A glycine, with no side chain to cover its backbone, lies at the start of a strand in the bacterial glycogen accumulation regulator GarA, close to a short loop and a pair of isoleucines. This site was the target of a helical minibinder of 91 residues. All structures and binding effects described here were computed, and would require confirmation by experiment.

Target sequence: MSSETVQMRTSPPTFAYLIVTKGAQAGSIFQLKPDTTTVGRSGTNDIRIDDPNVSGEHLRIRHESGEFTLIDLGSTNGTRVNGRQMHQHVLRHNDRVQIGDTILLFKKA

Starting binder sequence: SVDEQIAEVRAQLEANRRARERKTKIINKPVQKALDKLLATESKKEERKLAERQLYLTGIRNRMLRKFRRVRDRLERRLRELQEERRRQRA

Predicted starting complex, target first:
């Protein structure tokens, strides 16, 4: 199944989602993988962001024991979480992640 | 002439861009409305239903955008070929 498939009929523990709230893909929903999810402009990422100001390989989100850690991969324009530039950040429910002109809302079930 | 062909491809690129922008404005309205409802709900059952609607609407938008992108890529390739031909004719 694609990373955009949302199957809300199941409530497994530790599922998390990114919702695009601003940008060219506003309204899109992406389920995070069980271990590591890559995000960037390149089609090789698990989540492709169609934004010229996003790096080809911009960030990754590592999941370990129910904790999701955002790691910026040396992006050109940086990664902001709730308005603050971060290289690494443990995501909390409703954190707003900005890369380029795209804003992603982190949802943890 | 090659100059006339270049002008035609540039006009087609502009027409494709304008059409994409018009249709994006149209589809983005229901996409945003559906998103607003999804983000406002507190019901898990309603959230699942609204998320499915969100996926459906953005799927339509993605298919539309992919079609415009394919046309743009083909026209840009043809433009590069014509520009190369024109350089050879002027040398």
């Amino acid at each position: 199944m694609s990373s955009e498939t949302v199957q809300m009929r199941t409530s497994p523990p530790t599922f998390a989602y990114l919702i695009v709230t601003k940008g060219a893909q506003a309204g899109s929903i992406f389920q995070l993988k069980p271990d590591t999810t890559t995000v960037g402009r390149s089609g090789t990422n698990d989540i492709r962001i169609d934004d010229p100001n996003v790096s080809g390989e911009h960030l990754r989100i590592r999941h370990e024991s129910g904790e999701f850690t955002l790691i910026d991969l040396g992006s050109t324009n940086g990664t902001r979480v709730n308005g603050r530039q971060m290289h690494q950040h443990v995501l909390r429910h409703n954190d707003r992640v900005q890369i380029g002109d795209t804003i992603l809302l982190f949802k943890k079930a | 002439s090659v100059d006339e062909q270049i002008a035609e491809v540039r006009a087609q690129l502009e027409a494709n861009r304008r059409a994409r922008e018009r249709k994006t404005k149209i589809i983005n309205k229901p996409v945003q409305k559906a998103l607003d409802k999804l983000l406002a709900t507190e019901s898990k059952k309603e959230e699942r239903k609204l998320a499915e609607r969100q996926l459906y609407l953005t799927g339509i938008r993605n298919r539309m955008l992919r079609k415009f992108r394919r046309v743009r890529d083909r026209l840009e390739r043809r433009l590069r070929e014509l520009q190369e031909e024109r350089r050879r004719q002027r040398a």

In the starting model, Val31 and Leu35 of binder helix 1 rested against that glycine, Gly27, and target Ile19, respectively. From helix 2, Gln54 hydrogen-bonded to the Gly27 backbone and lay against target Ile29, while Arg61 bonded to the backbone of target Ala26. Each round modified the incumbent, the best design so far.

The first round examined T58M, and predicted binding was diminished. Thr58, on binder helix 2, had only grazed target Gly27 and Ser28, yet with methionine the binder could not be placed reliably. There may have been little room for a longer side chain so near the strand.

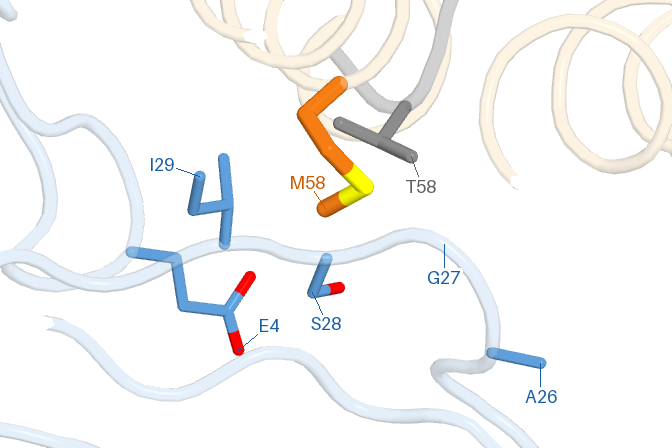
T58M near target Ala26 to Ile29, with the old side chain in gray, the new one in orange and target residues in blue. Throughout, dashed lines are the polar contacts of just the one model drawn; the description keeps to bonds found in a majority of the models.

The R61H variant was predicted to be less able to bind. Binder Arg61 had reached the backbone of target Ala26, whereas histidine gave no dependable arrangement, perhaps because it is shorter and a less versatile hydrogen-bond donor.

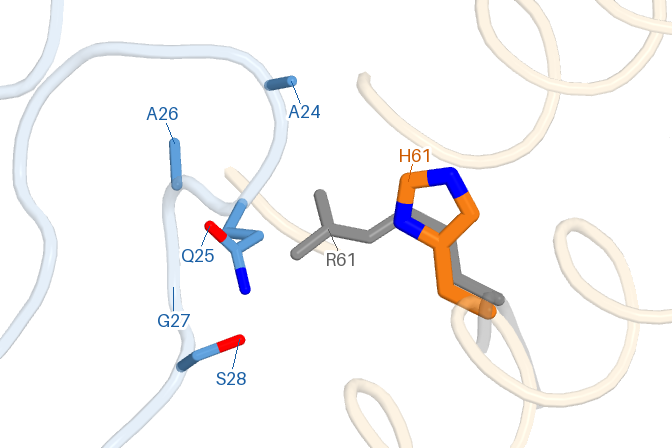
R61H, superimposed on the earlier pose, near target Gln25, Ala26 and Ser28.

With T58Y/R61V, modelled binding deteriorated relative to the incumbent, and the binder's position became uncertain. The pair introduced a bulky ring where threonine had skimmed target Gly27 and Ser28, and removed the donor to target Ala26. Either could have been responsible.

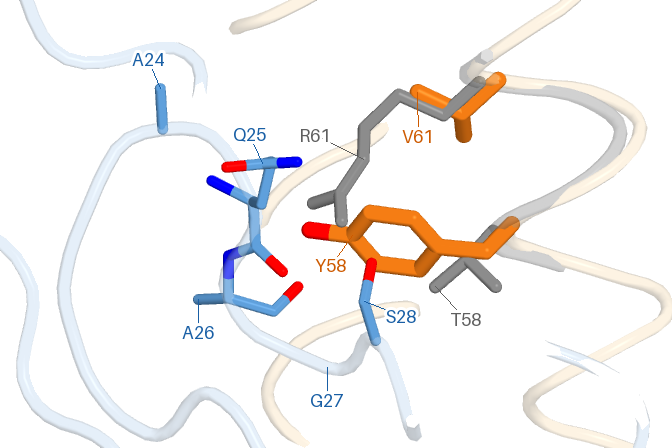
T58Y/R61V, superimposed on the earlier pose, near target Ala24 to Ser28.

Round four tested L35F, which reduced predicted binding. The binder's leucine had rested on target Ile19, but phenylalanine yielded no reliable complex. Since both are hydrophobic, size or shape probably mattered here.

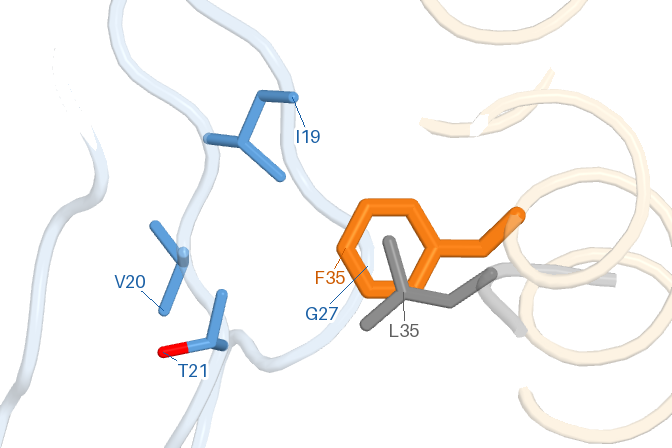
L35F near target Ile19, Thr21 and Gly27.

R48M/Q54F was expected to leave the binder far less able to bind, and its docking was unresolved. On helix 2, binder Arg48 had lacked a steady partner, whereas Gln54 had bonded to the backbone of target Gly27. A phenylalanine side chain cannot make that bond, a plausible cause, although it was not tested alone.

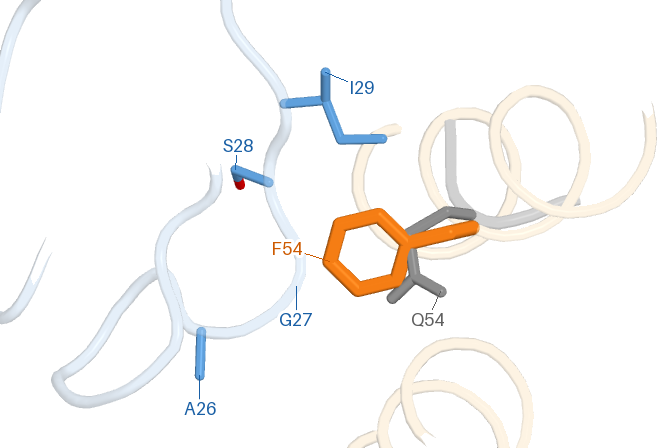
Q54F, superimposed on the earlier pose, near target Gly27 and Ile29.

For R48T/Q54W/R61N, computed binding declined, again without a credible placement. Besides changing the unengaged binder Arg48, this variant replaced the donors to target Gly27 and Ala26 with a bulkier and a shorter residue, possibly spoiling their geometry. The starting design remained the incumbent.

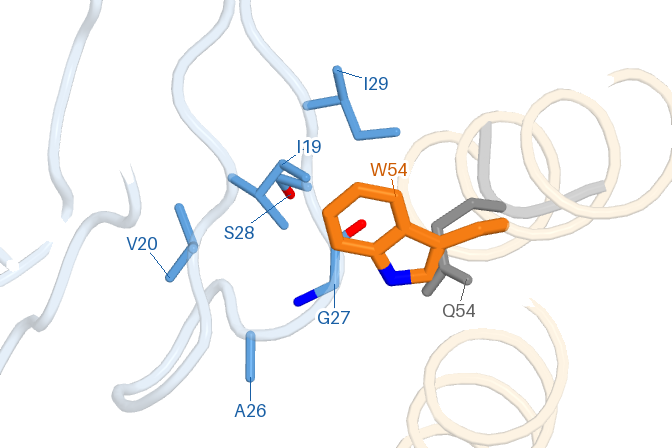
Q54W, superimposed on the earlier pose, near target Ile19, Gly27 and Ile29.

Round seven examined E14A/R69Y. Predicted binding was enhanced, and both substitutions were carried forward. Neither position 14 on helix 1 nor position 69 on helix 2 touched the target steadily, before or after, so the contacts did not explain the gain.

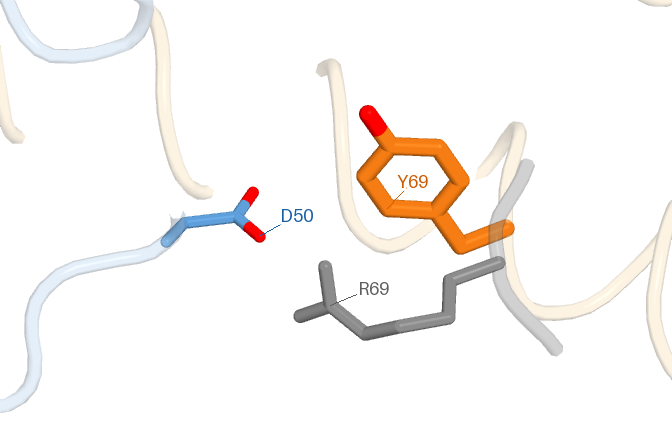
R69Y near target Asp50.

The E47K/L55G variant was predicted to bind much more weakly, and could not be docked with confidence. Binder Glu47 had hydrogen-bonded to target Tyr17, while binder Leu55 had made no lasting contact. Lysine reversed the charge and removed an acceptor, and glycine may have destabilized helix 2.

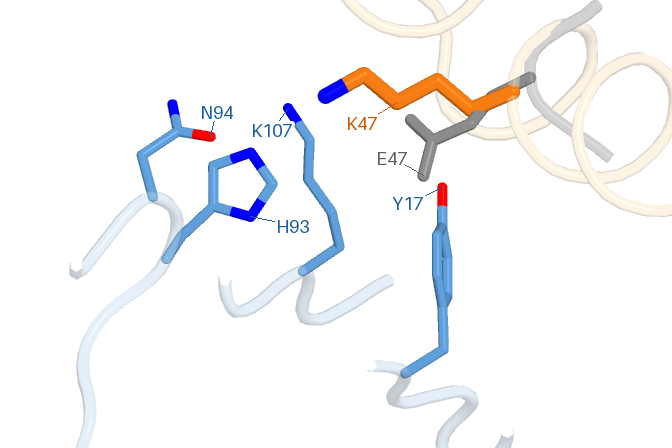
E47K, superimposed on the earlier pose, near target Tyr17 and Lys107.

With L55M, modelled binding improved, giving a new incumbent. The binder shifted, and Met55 settled against target Ile29, which leucine had not steadily reached. A longer, flexible hydrophobic side chain apparently suited this nonpolar part of the strand.

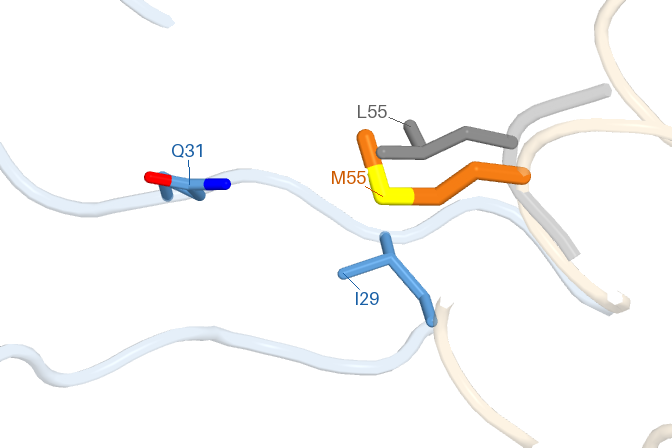
L55M near target Ile29 and Gln31.

Round ten tested A51M/E76D, which strengthened predicted binding and was retained. On binder helix 2, Ala51 had only brushed target Ile29, whereas Met51 lay against both Ile29 and Tyr17. Position 76 had no steady partner with either acid. Added hydrophobic contact was the likelier explanation, though the substitutions were not separated.

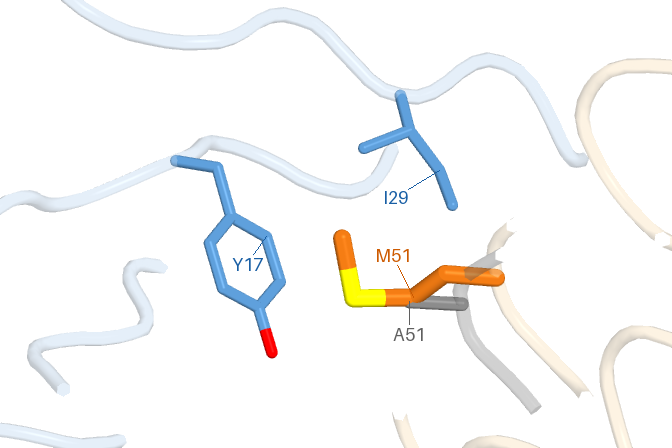
A51M near target Tyr17 and Ile29.

R20T/V31L was expected to leave the binder less able to bind. On helix 1, Thr20 grazed target Asp50, where arginine had made no steady contact, and Leu31 pressed on target Gly27, which valine had only skimmed. The binder moved, drawing its Gln54 and Thr58 out of their packing against Gly27. Its Leu35 met target Ile19, and its Thr58 engaged target Ser28 and the Ile29 backbone, but these gains apparently did not compensate.

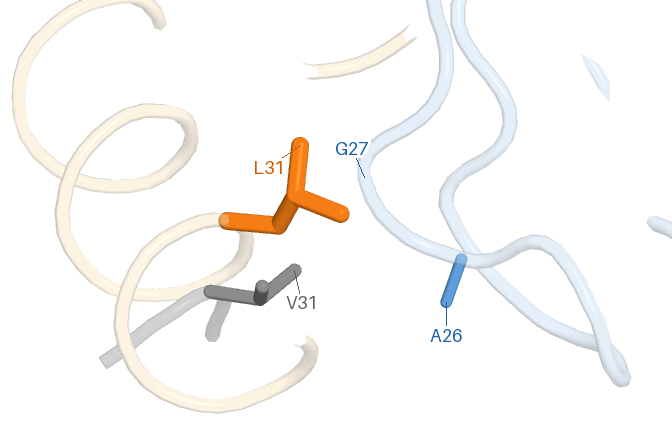
V31L near target Ala26 and Gly27.

For L35I/L39T, computed binding deteriorated sharply, and no reliable complex emerged. On binder helix 1, Leu35 had by now covered target Gly27, and Leu39 had lightly touched target Ile19, Thr21 and Leu105. Both replacements branch at the beta carbon and favor helices less than leucine, so packing or helix stability may have suffered.

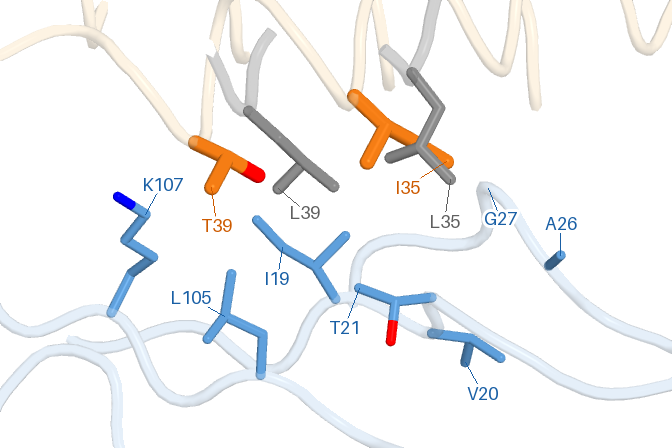
L35I/L39T near target Ile19, Thr21, Gly27 and Leu105.

Round thirteen examined E21Q/V31L, and predicted binding was greatly diminished. Position 21 on binder helix 1 remained unengaged, Leu31 lacked even valine's slight contact with target Ala26 and Gly27, and binder Arg61 lost a bond to the backbone of target Gln25. That loss may have contributed, although it hardly explained the size of the decline.

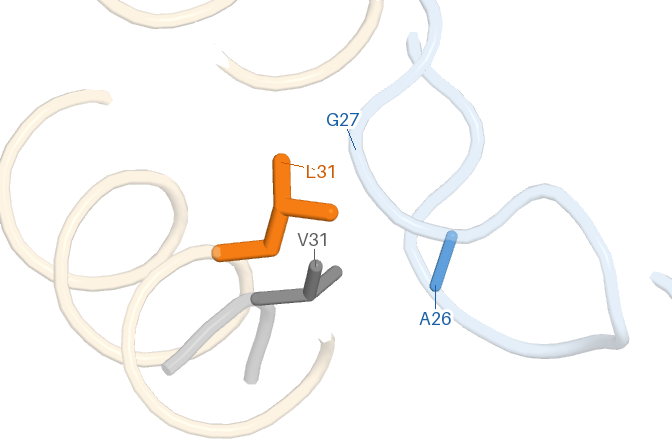
V31L beside target Ala26 and Gly27.

The T24A/Q54N/R72I variant was predicted to be better able to bind, and became the incumbent. Binder positions 24 and 72 had no steady contacts before or after, and the shorter Asn54 surrendered glutamine's backbone bond, merely brushing target Gly27 and Ile29. The binder shifted, however: its Arg17 met target Pro52, its Arg20 formed a salt bridge with target Asp50, and its Leu35 reached target Thr21. This wider engagement of helix 1 may have outweighed the loss, but no single substitution could be credited.

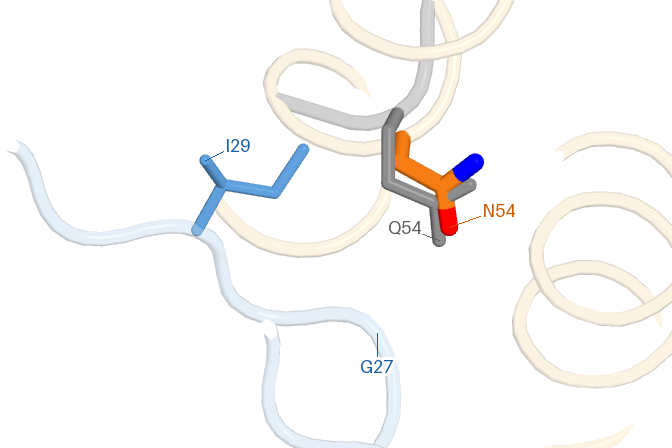
Q54N near target Gly27 and Ile29.

With V31L alone, modelled binding persisted essentially unchanged, and the incumbent was kept. Leucine sat more fully on target Gly27 than valine had. Binder Glu47 paired with target Lys107, and binder Asn54 engaged the Gly27 backbone and target Ile29. In exchange, binder Thr58 left Gly27, and binder Arg61 lost its backbone bonds to target Gln25 and Ala26. Gains and losses seemed to cancel.

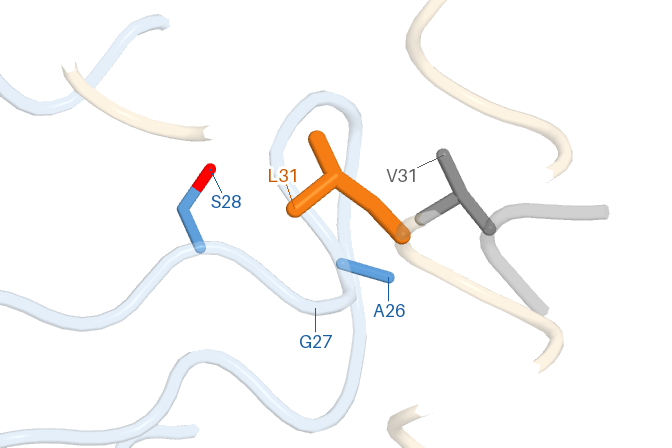
V31L near target Ala26, Gly27 and Ser28.

Round sixteen tested T58N/I72Q, which greatly reduced predicted binding. Binder Thr58 had rested on target Gly27 and Ser28; asparagine kept the latter contact and bonded to the Gly27 backbone. Binder Gln72 newly grazed target Arg41 and Arg48, while binder Val31 and Asn54 closed onto target Gly27 and Ile29, respectively. These apparent gains left the decline unexplained.

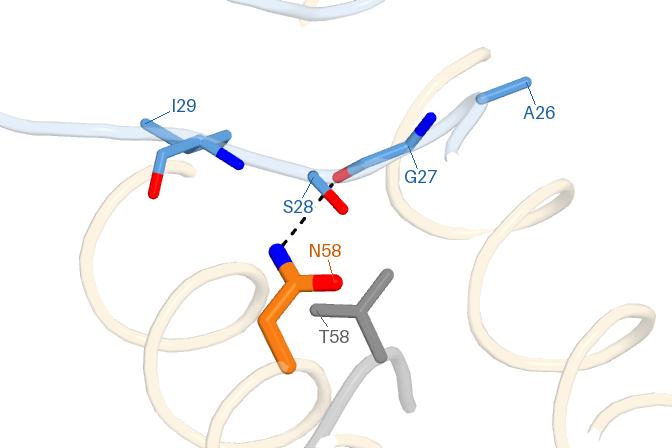
T58N near target Gly27 and Ser28.

R20T was expected to leave the binder far less able to bind, and its placement became unreliable. Short, neutral threonine could not reproduce the salt bridge from binder Arg20 to target Asp50. Because the substitution was made alone, it suggested that this charge pair had become important.

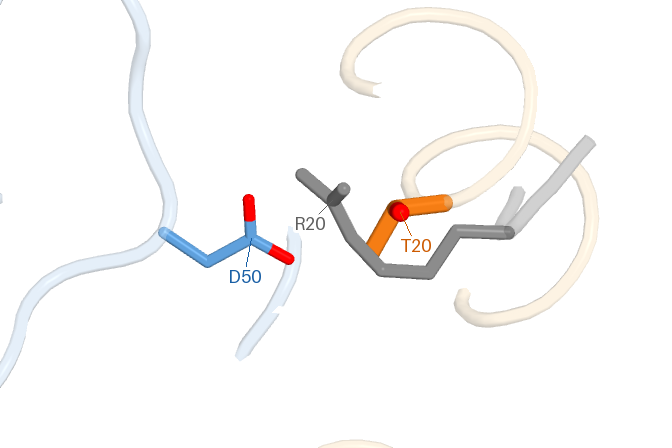
R20T, superimposed on the earlier pose, near target Asp50.

The best design was therefore that of round fourteen, carrying E14A/T24A/A51M/Q54N/L55M/R69Y/R72I/E76D. It was predicted to bind far better than the starting design, with a confidently modelled interface.

Final binder sequence: SVDEQIAEVRAQLAANRRARERKAKIINKPVQKALDKLLATESKKEERKLMERNMYLTGIRNRMLRKFYRVIDRLDRRLRELQEERRRQRA

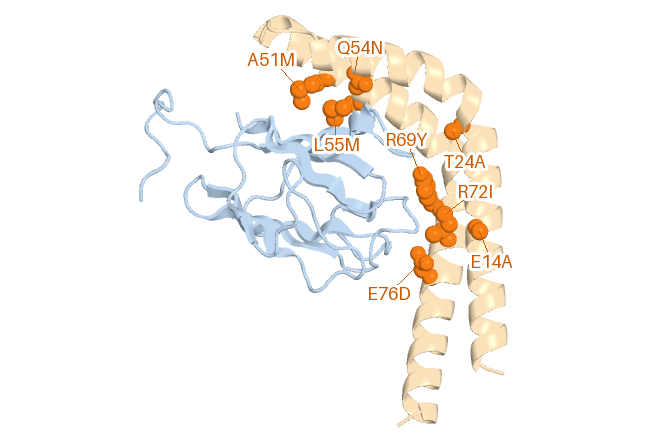
The final complex, with the target in pale blue, the binder in pale orange and side chains that differ from the start as orange spheres.

Taken together, the predictions favored hydrophobic side chains over the target's strands. Binder Met51 and Met55 covered target Ile29, with Met51 also reaching Tyr17. Leucines at binder positions 35, 38 and 39 spanned target Ile19, Thr21, Ala26 and Gly27. Beside the glycine, the models preferred a compact threonine at binder position 58 and a long arginine at 61, which bonded to target Ser28 and the backbone of Gln25 and Ala26.

Beyond this patch, the favored design offered complementary polar groups. Binder Arg20 paired with target Asp50, near the contact of binder Arg17 with target Pro52, and binder Asp73 and Asp76 paired with target Arg48 and Arg41. Binder Tyr69 lay against target Arg48 and bonded to Asp50. Of these, only Arg20 was tested in isolation.

The predictions argued against shortening binder Arg20 or Arg61, enlarging Thr58 or making Leu35 aromatic, and leucine at position 31 offered no advantage. Aromatic residues at 54, asparagine at 58, beta-branched residues at 35 and 39, and lysine at 47 with glycine at 55 were also disfavored, though tested only in combinations. An added hydrogen bond to target Gly27 was not in itself a sign of stronger predicted binding.